# Nanobody recognition of ribonuclease VapC

The target is the bacterial ribonuclease VapC.

Target sequence: MAALLLDTCAVLWIANGEDVSQPCRQAVDEAAQNDEILISPITAWEIGTLVRKGRIALSMAPDAWFDAALALPGMRLAPMPPRTLIASAFLPGTPPTDPADRIIAATARAEGLVLVTRDKWLLSYGEEGHVRVLPC

Starting nanobody, numbered sequentially: EVQLVESGGGLVQAGGSLGLSCSASGLFFIFKAMGWYRQAPGKQREFVARISPVGETNYADTVKGRFTISRDNAKNTVYLQMNSLKPEDTAVYYCSSETISGREYWGQGTLVTVSS

This is the structural model for those sequences.
Amino acid sequence: MAALLLDTCAVLWIANGEDVSQPCRQAVDEAAQNDEILISPITAWEIGTLVRKGRIALSMAPDAWFDAALALPGMRLAPMPPRTLIASAFLPGTPPTDPADRIIAATARAEGLVLVTRDKWLLSYGEEGHVRVLPC
Amino acid sequence: EVQLVESGGGLVQAGGSLGLSCSASGLFFIFKAMGWYRQAPGKQREFVARISPVGETNYADTVKGRFTISRDNAKNTVYLQMNSLKPEDTAVYYCSSETISGREYWGQGTLVTVSS
């Protein structure tokens, strides 16, 4: 099984134990056994922004929450080097317009990861063949 | 949905031992802190034991040294081994689960009665 990259919403769903598709549950469980669940540093920015805007509420400070999510079994931080950030600006096809989605897609492409998401724009980008996706 | 089902409750004499188990269904058991709470008749529910996703354990002072919490991630099951039982351990024991976001799920409870 390929290593997984969770988009920001997937991190929130999985950490909260919400229902996801059976293929997603199986893939996450397998990846966790191999320490192959990756979270992008851009997700930390997104979570902080969502809390600031009142779009979500957390049980602890956003930085403490993110640290706790990374401490879960099998989770680790994805790399985000300057070349991947630059690549996110030049994605082929019809990429998402949101900068965080672009960075997440570029990370998945650069690192050979399967992107776990429900975002219709990221799923559509996967249908174009530019990133591997797992609907969740 | 997460569903928690306790088993193993029953009647036991003081000084005896009893093992409780709690089967979790739903998702991502490996990411949940699991715990046991108990409620004696006419009392408030009280903490008994907790085990984190990475296996770190915490116990109430009243049960330290007598009770052991453990988890089996392959079976999605958490256990409470209760030794040296006392009549004051008589209670309904509830399995709980908690995510890092503080969302909690509870089982229906299993009755443990310790006779003197």

All structures and binding effects here are computed estimates that only experiments could confirm.

## Step 1: T99D and S101T

In the nanobody's CDR3 loop, T99 rested against target N16, and S101 hydrogen-bonded to target N16 and W65. With both mutated, predicted affinity decreased, and the starting design remained the template. No reliable pose emerged; the new charge or the branching at 101 may have disturbed this polar site.

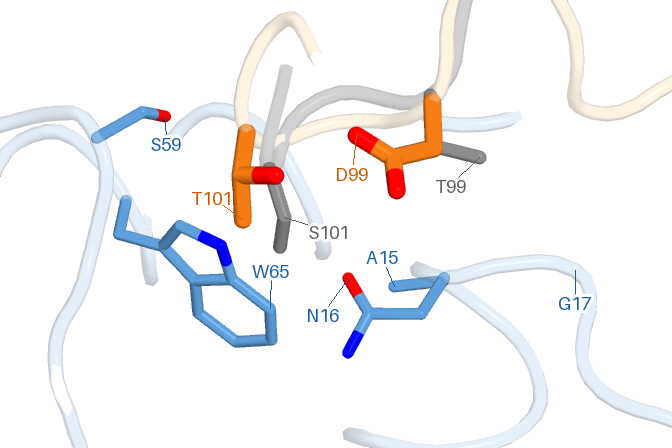
T99D and S101T laid onto the template's pose near target N16 and W65, with old side chains gray, new ones orange and target residues blue. These views use one predicted model apiece and draw its polar contacts as dashes; some don't hold up in repeat predictions, and the text doesn't count them.

## Step 2: T99A and S101H

These mutations replaced the same two partners of target N16. The variant was predicted to bind far worse and could not be placed confidently. Alanine lacks threonine's hydroxyl, and histidine may have been too bulky for serine's place.

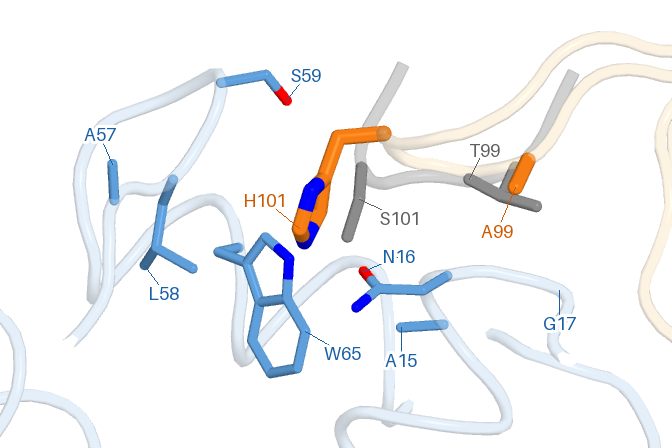
T99A and S101H near target A15, N16 and W65.

## Step 3: I100E

I100, also in CDR3, packed against target A15, W65, A68 and A69, while its backbone hydrogen-bonded to target S59. This single mutation sharply decreased predicted affinity. The pose became uncertain, probably because a carboxylate is costly to bury among nonpolar groups.

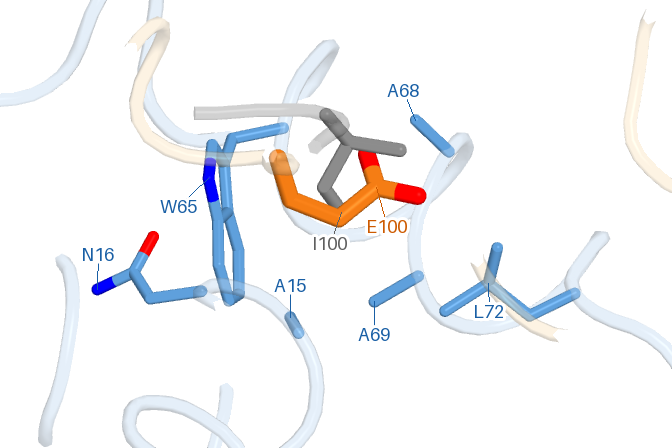
I100E laid onto the template's pose beside target A15, W65, A68 and A69.

## Step 4: V54L and S101T

V54 in CDR2 only grazed target A71 and P73, whereas S101 bonded to target N16 and W65. The pair ranked worse and gave no dependable pose. S101T had now appeared in two setbacks, suggesting that branching fits poorly there, although it was never tested alone.

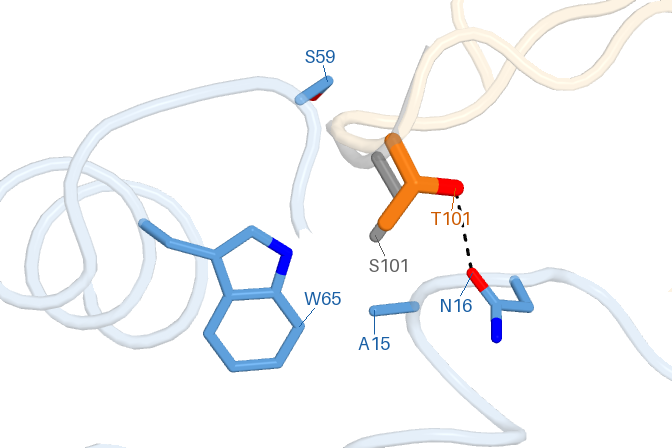
S101T near target N16 and W65.

## Step 5: F28L and S101N

F28 in CDR1 lay against target I14, V20, R25 and V28, and S101 held its bonds to target N16 and W65. The variant was expected to be a stronger binder and became the template.

L28 retained those contacts except I14. N101 kept serine's hydrogen bonds and added others to the target backbone at A57 and S59, plus a backbone-to-backbone bond with A15. Nearby, binder T99 gained a bond to the target's A15 backbone, while I100 lost touch with target A68. The richer network around the amide plausibly helped, but the two mutations were not separated.

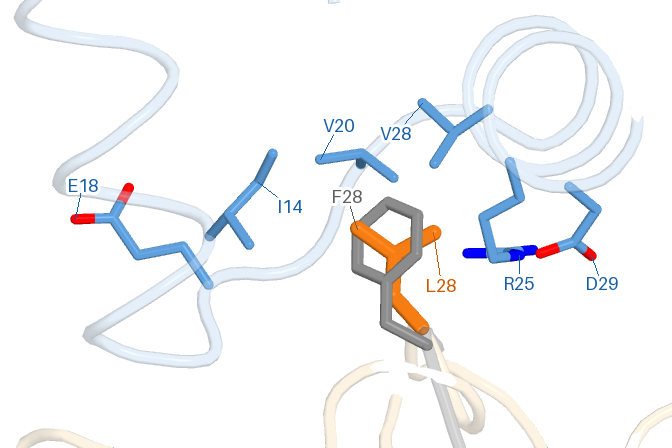
F28L beside target I14, V20, R25 and V28.

## Step 6: F31Y and N101Y

F31 in CDR1 sat among target I14, V28, I37, L72, P73 and M75, and N101 centered the new hydrogen-bond network. With two tyrosines, the nanobody was much less likely to bind, by the model. No convincing pose was found. A hydroxyl may have been unwelcome in the greasy pocket, and a large ring could hardly mimic the amide.

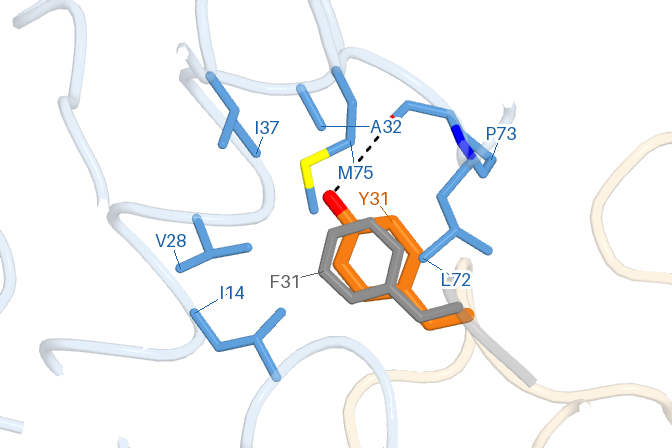
F31Y among target I14, V28, I37, L72, P73 and M75.

## Step 7: L28Y and N101S

L28 touched target V20, R25 and V28, while N101 reached the target backbone as well as N16 and W65. Predicted affinity decreased steeply, leaving the pose unresolved. Phenylalanine and serine had worked together at these positions initially, so tyrosine's hydroxyl may have added a penalty to the loss of asparagine.

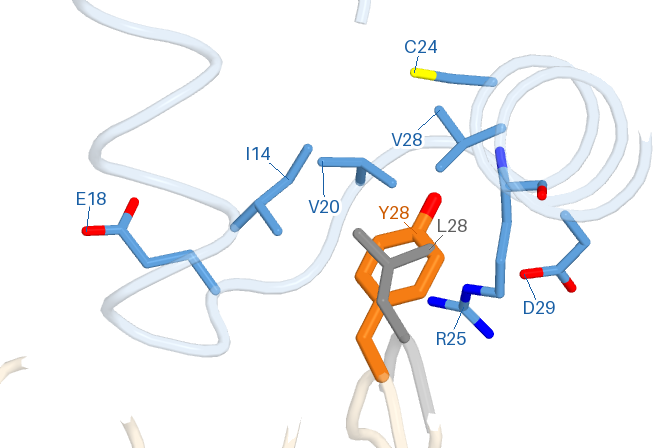
L28Y near target V20, R25 and V28.

## Step 8: L28E and T99I

L28 covered target V20, R25 and V28; T99 contacted target A15 and N16 and bonded to the A15 backbone. This combination ranked far worse, without a trustworthy pose. Despite the nearby target R25, glutamate probably suited the valines poorly, and isoleucine offered no hydrogen-bonding side chain.

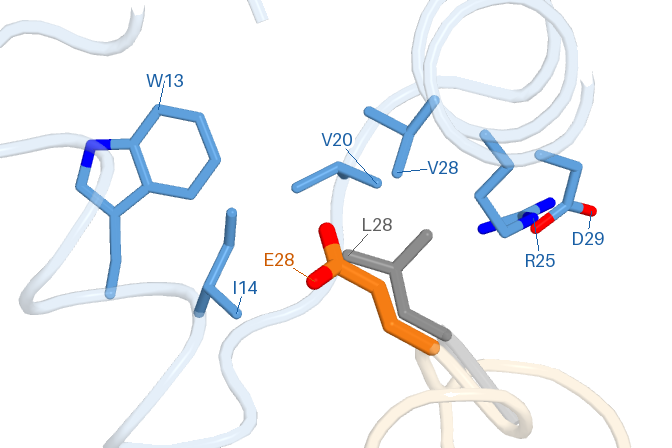
L28E laid onto the template's pose near target V20, R25 and V28.

## Step 9: P53G and V54A

In CDR2, P53 packed against target L72 and P73, with V54 at the edge of that patch. The variant was expected to be a much weaker binder. Both smaller residues merely brushed target P73. Lost packing, and perhaps a floppier loop, could explain the decline.

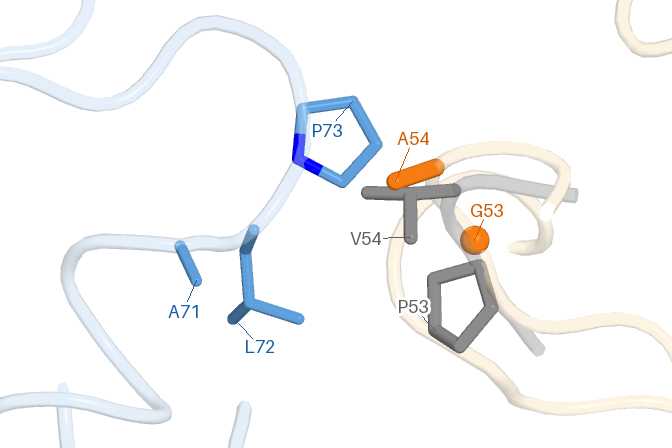
P53G and V54A opposite target A71, L72 and P73.

## Step 10: G26A and I30V

Both CDR1 positions were peripheral: G26 skimmed target D19 and R25, and I30 skimmed target D29, A32 and P73. The mutant was predicted to bind worse. Yet A26 remained marginal, V30 packed against target A32 and P73, and binder I100 and N101 gained packing on target A68 and W65, respectively. These contacts did not explain the result.

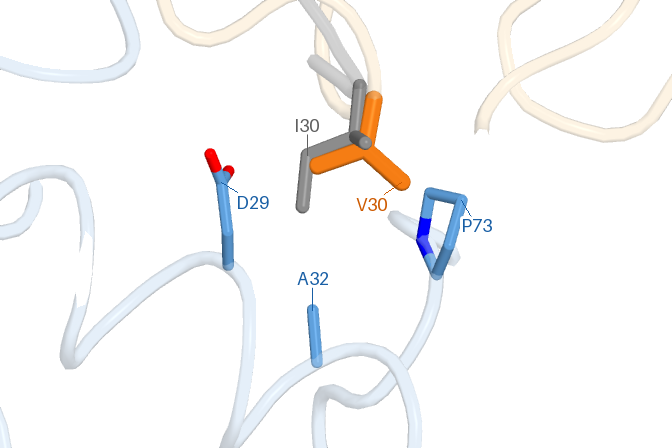
I30V near target D29, A32 and P73.

## Step 11: F31M and T99L

F31 filled the hydrophobic pocket around target I14, V28 and L72, while T99 bonded to the target's A15 backbone. A large decrease in predicted affinity followed, and no pose was well supported. Flexible methionine may have filled the pocket less well than a ring, and leucine lacked threonine's hydroxyl.

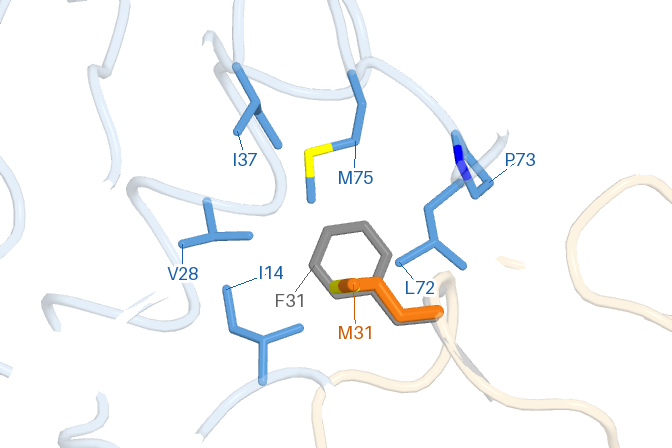
F31M laid onto the template's pose among target I14, V28, L72 and M75.

## Step 12: I30R and K32N

I30 lay loosely beside target D29, A32 and P73, and its CDR1 neighbor K32 scarcely reached target G17. By the model, the variant was more likely to bind, so it became the template.

R30 formed a salt bridge with target D29 and packed against A32, while N32 made no lasting contact. Binder F31 gained packing on target A32, and T99 lost its packing on target A15. Charge pairing at the rim was a likely benefit, though K32N may also have contributed.

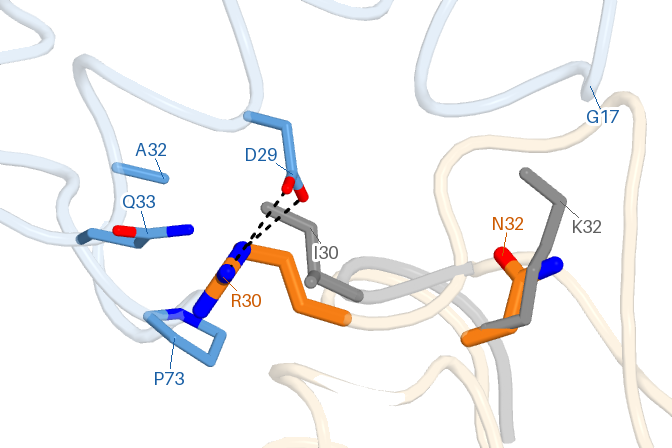
I30R and K32N near target G17, D29 and A32.

## Step 13: I100V and R103Y

I100 now touched target A15, W65, A68, A69 and L72. R103 in CDR3 lay against target N16 and bonded to the G17 backbone. The double mutant ranked worse.

V100 gained a backbone bond with target A15 but no longer reached A68 or A69. Y103 kept the N16 contact without the G17 bond, and binder F31 lost target A32. An underfilled pocket or the missing bond could have been responsible.

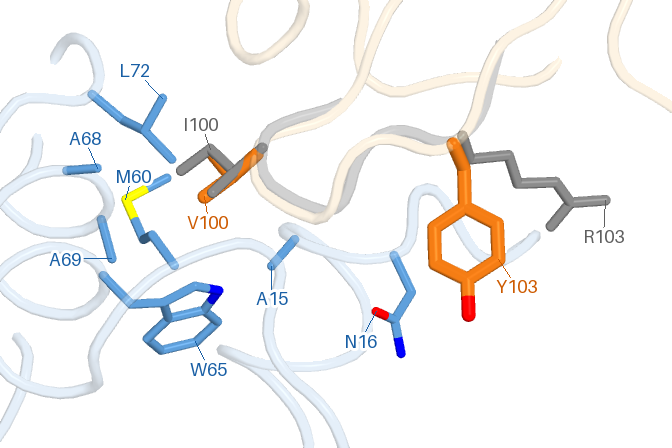
I100V and R103Y near target A15, N16, W65 and A68.

## Step 14: I100L

This mutation changed only the branching of the side chain lying between target A15, W65, A68, A69 and L72. Predicted affinity increased, and the variant was adopted as the template. L100 kept the backbone bond to target S59 and all the packing except L72. Leucine's shape may have fitted more comfortably, since no added contact accounted for the gain.

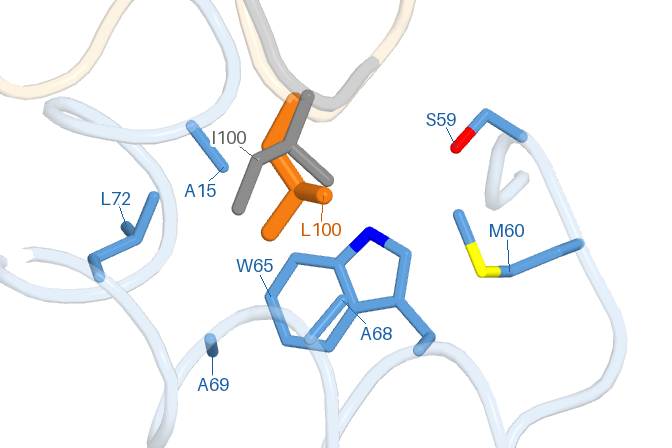
I100L among target A15, W65, A68, A69 and L72.

## Step 15: R30G

R30 paired with target D29 and leaned on target A32. Without its side chain, the nanobody was expected to be a weaker binder. G30 only grazed target P73, and new packing of binder V54 on P73 evidently did not compensate. This single mutation supported a contribution from arginine, probably through its salt bridge.

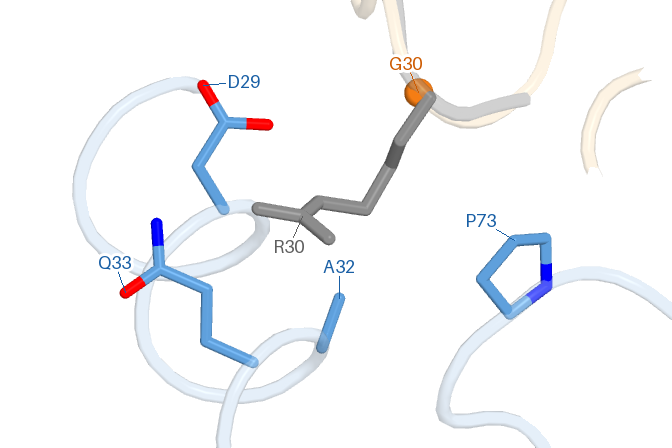
R30G near target D29, A32 and P73.

## Step 16: L28M and L100K

L28 rested on target R25 and V28, and L100 occupied the nonpolar site beside target W65. The variant was predicted to bind much worse, with no settled pose. As with glutamate in step 3, burying a charge at 100 was the likely problem; the effect of L28M remained unknown.

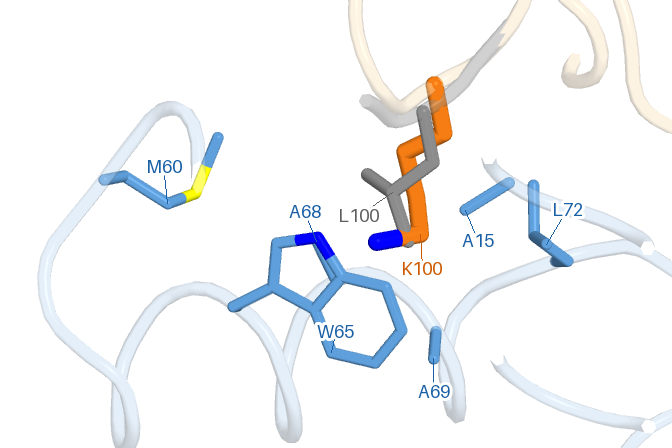
L100K near target A15, W65, A68 and A69.

## Step 17: P53E and T99N

P53 contacted target L72 and P73, while T99 touched target N16 and bonded to the A15 backbone. The pair ranked far worse.

E53 retained proline's contacts, and N99 kept the A15 bond but lost N16. Binder R103 and Y105 both lost bonds to the target's G17 backbone, and F31 lost target A32. A shifted CDR3, or a charge against nonpolar residues, may have been the cause.

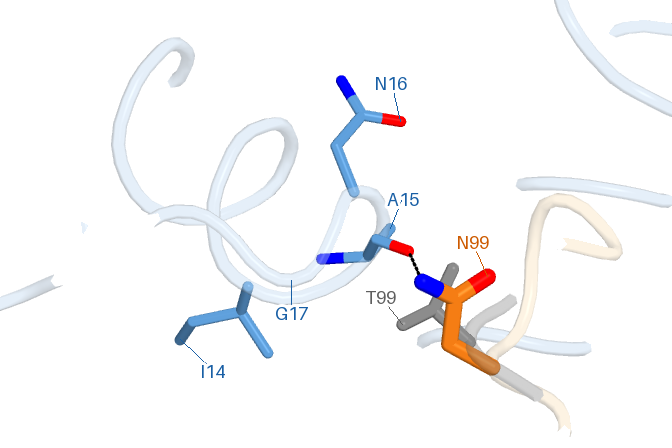
T99N beside target A15, N16 and G17.

## The best design and what VapC wants

The template from step 14 was the best overall, carrying F28L, I30R, K32N, I100L and S101N. It ranked far better than the starting nanobody and had a confidently predicted interface.

Final sequence: EVQLVESGGGLVQAGGSLGLSCSASGLLFRFNAMGWYRQAPGKQREFVARISPVGETNYADTVKGRFTISRDNAKNTVYLQMNSLKPEDTAVYYCSSETLNGREYWGQGTLVTVSS

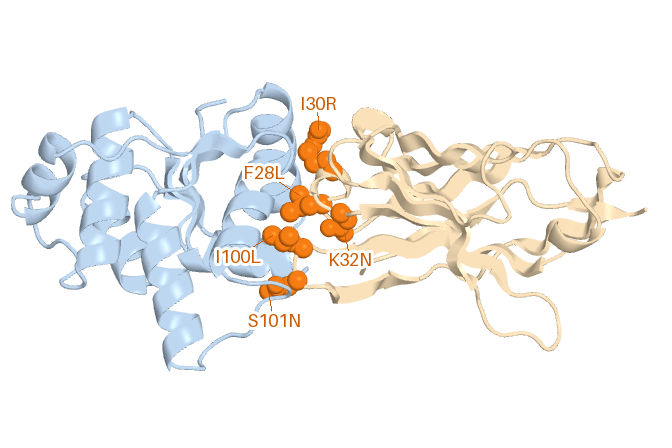
The final complex, with the target pale blue, the binder pale orange and the side chains that differ from the start as orange spheres.

The predictions favored nonpolar side chains on two target patches. Binder F31 filled the pocket around target I14, V28, L72 and M75, flanked by L28 and P53. Binder L100 fitted against target A15, W65, A68 and A69, where leucine outranked isoleucine.

Around these anchors, the predictions favored specific polar partners: arginine at 30 for target D29, threonine at 99 for the target's A15 backbone, and a compact amide at 101 for target N16, W65 and nearby backbone. Binder R103 and Y105 added bonds to the target's G17 backbone.

The clearest changes to avoid were an acidic residue at 100 and removal of the side chain at 30. Paired mutations argued more tentatively against lysine or valine at 100, rings or threonine at 101, tyrosine or glutamate at 28, and replacing F31, P53 or T99.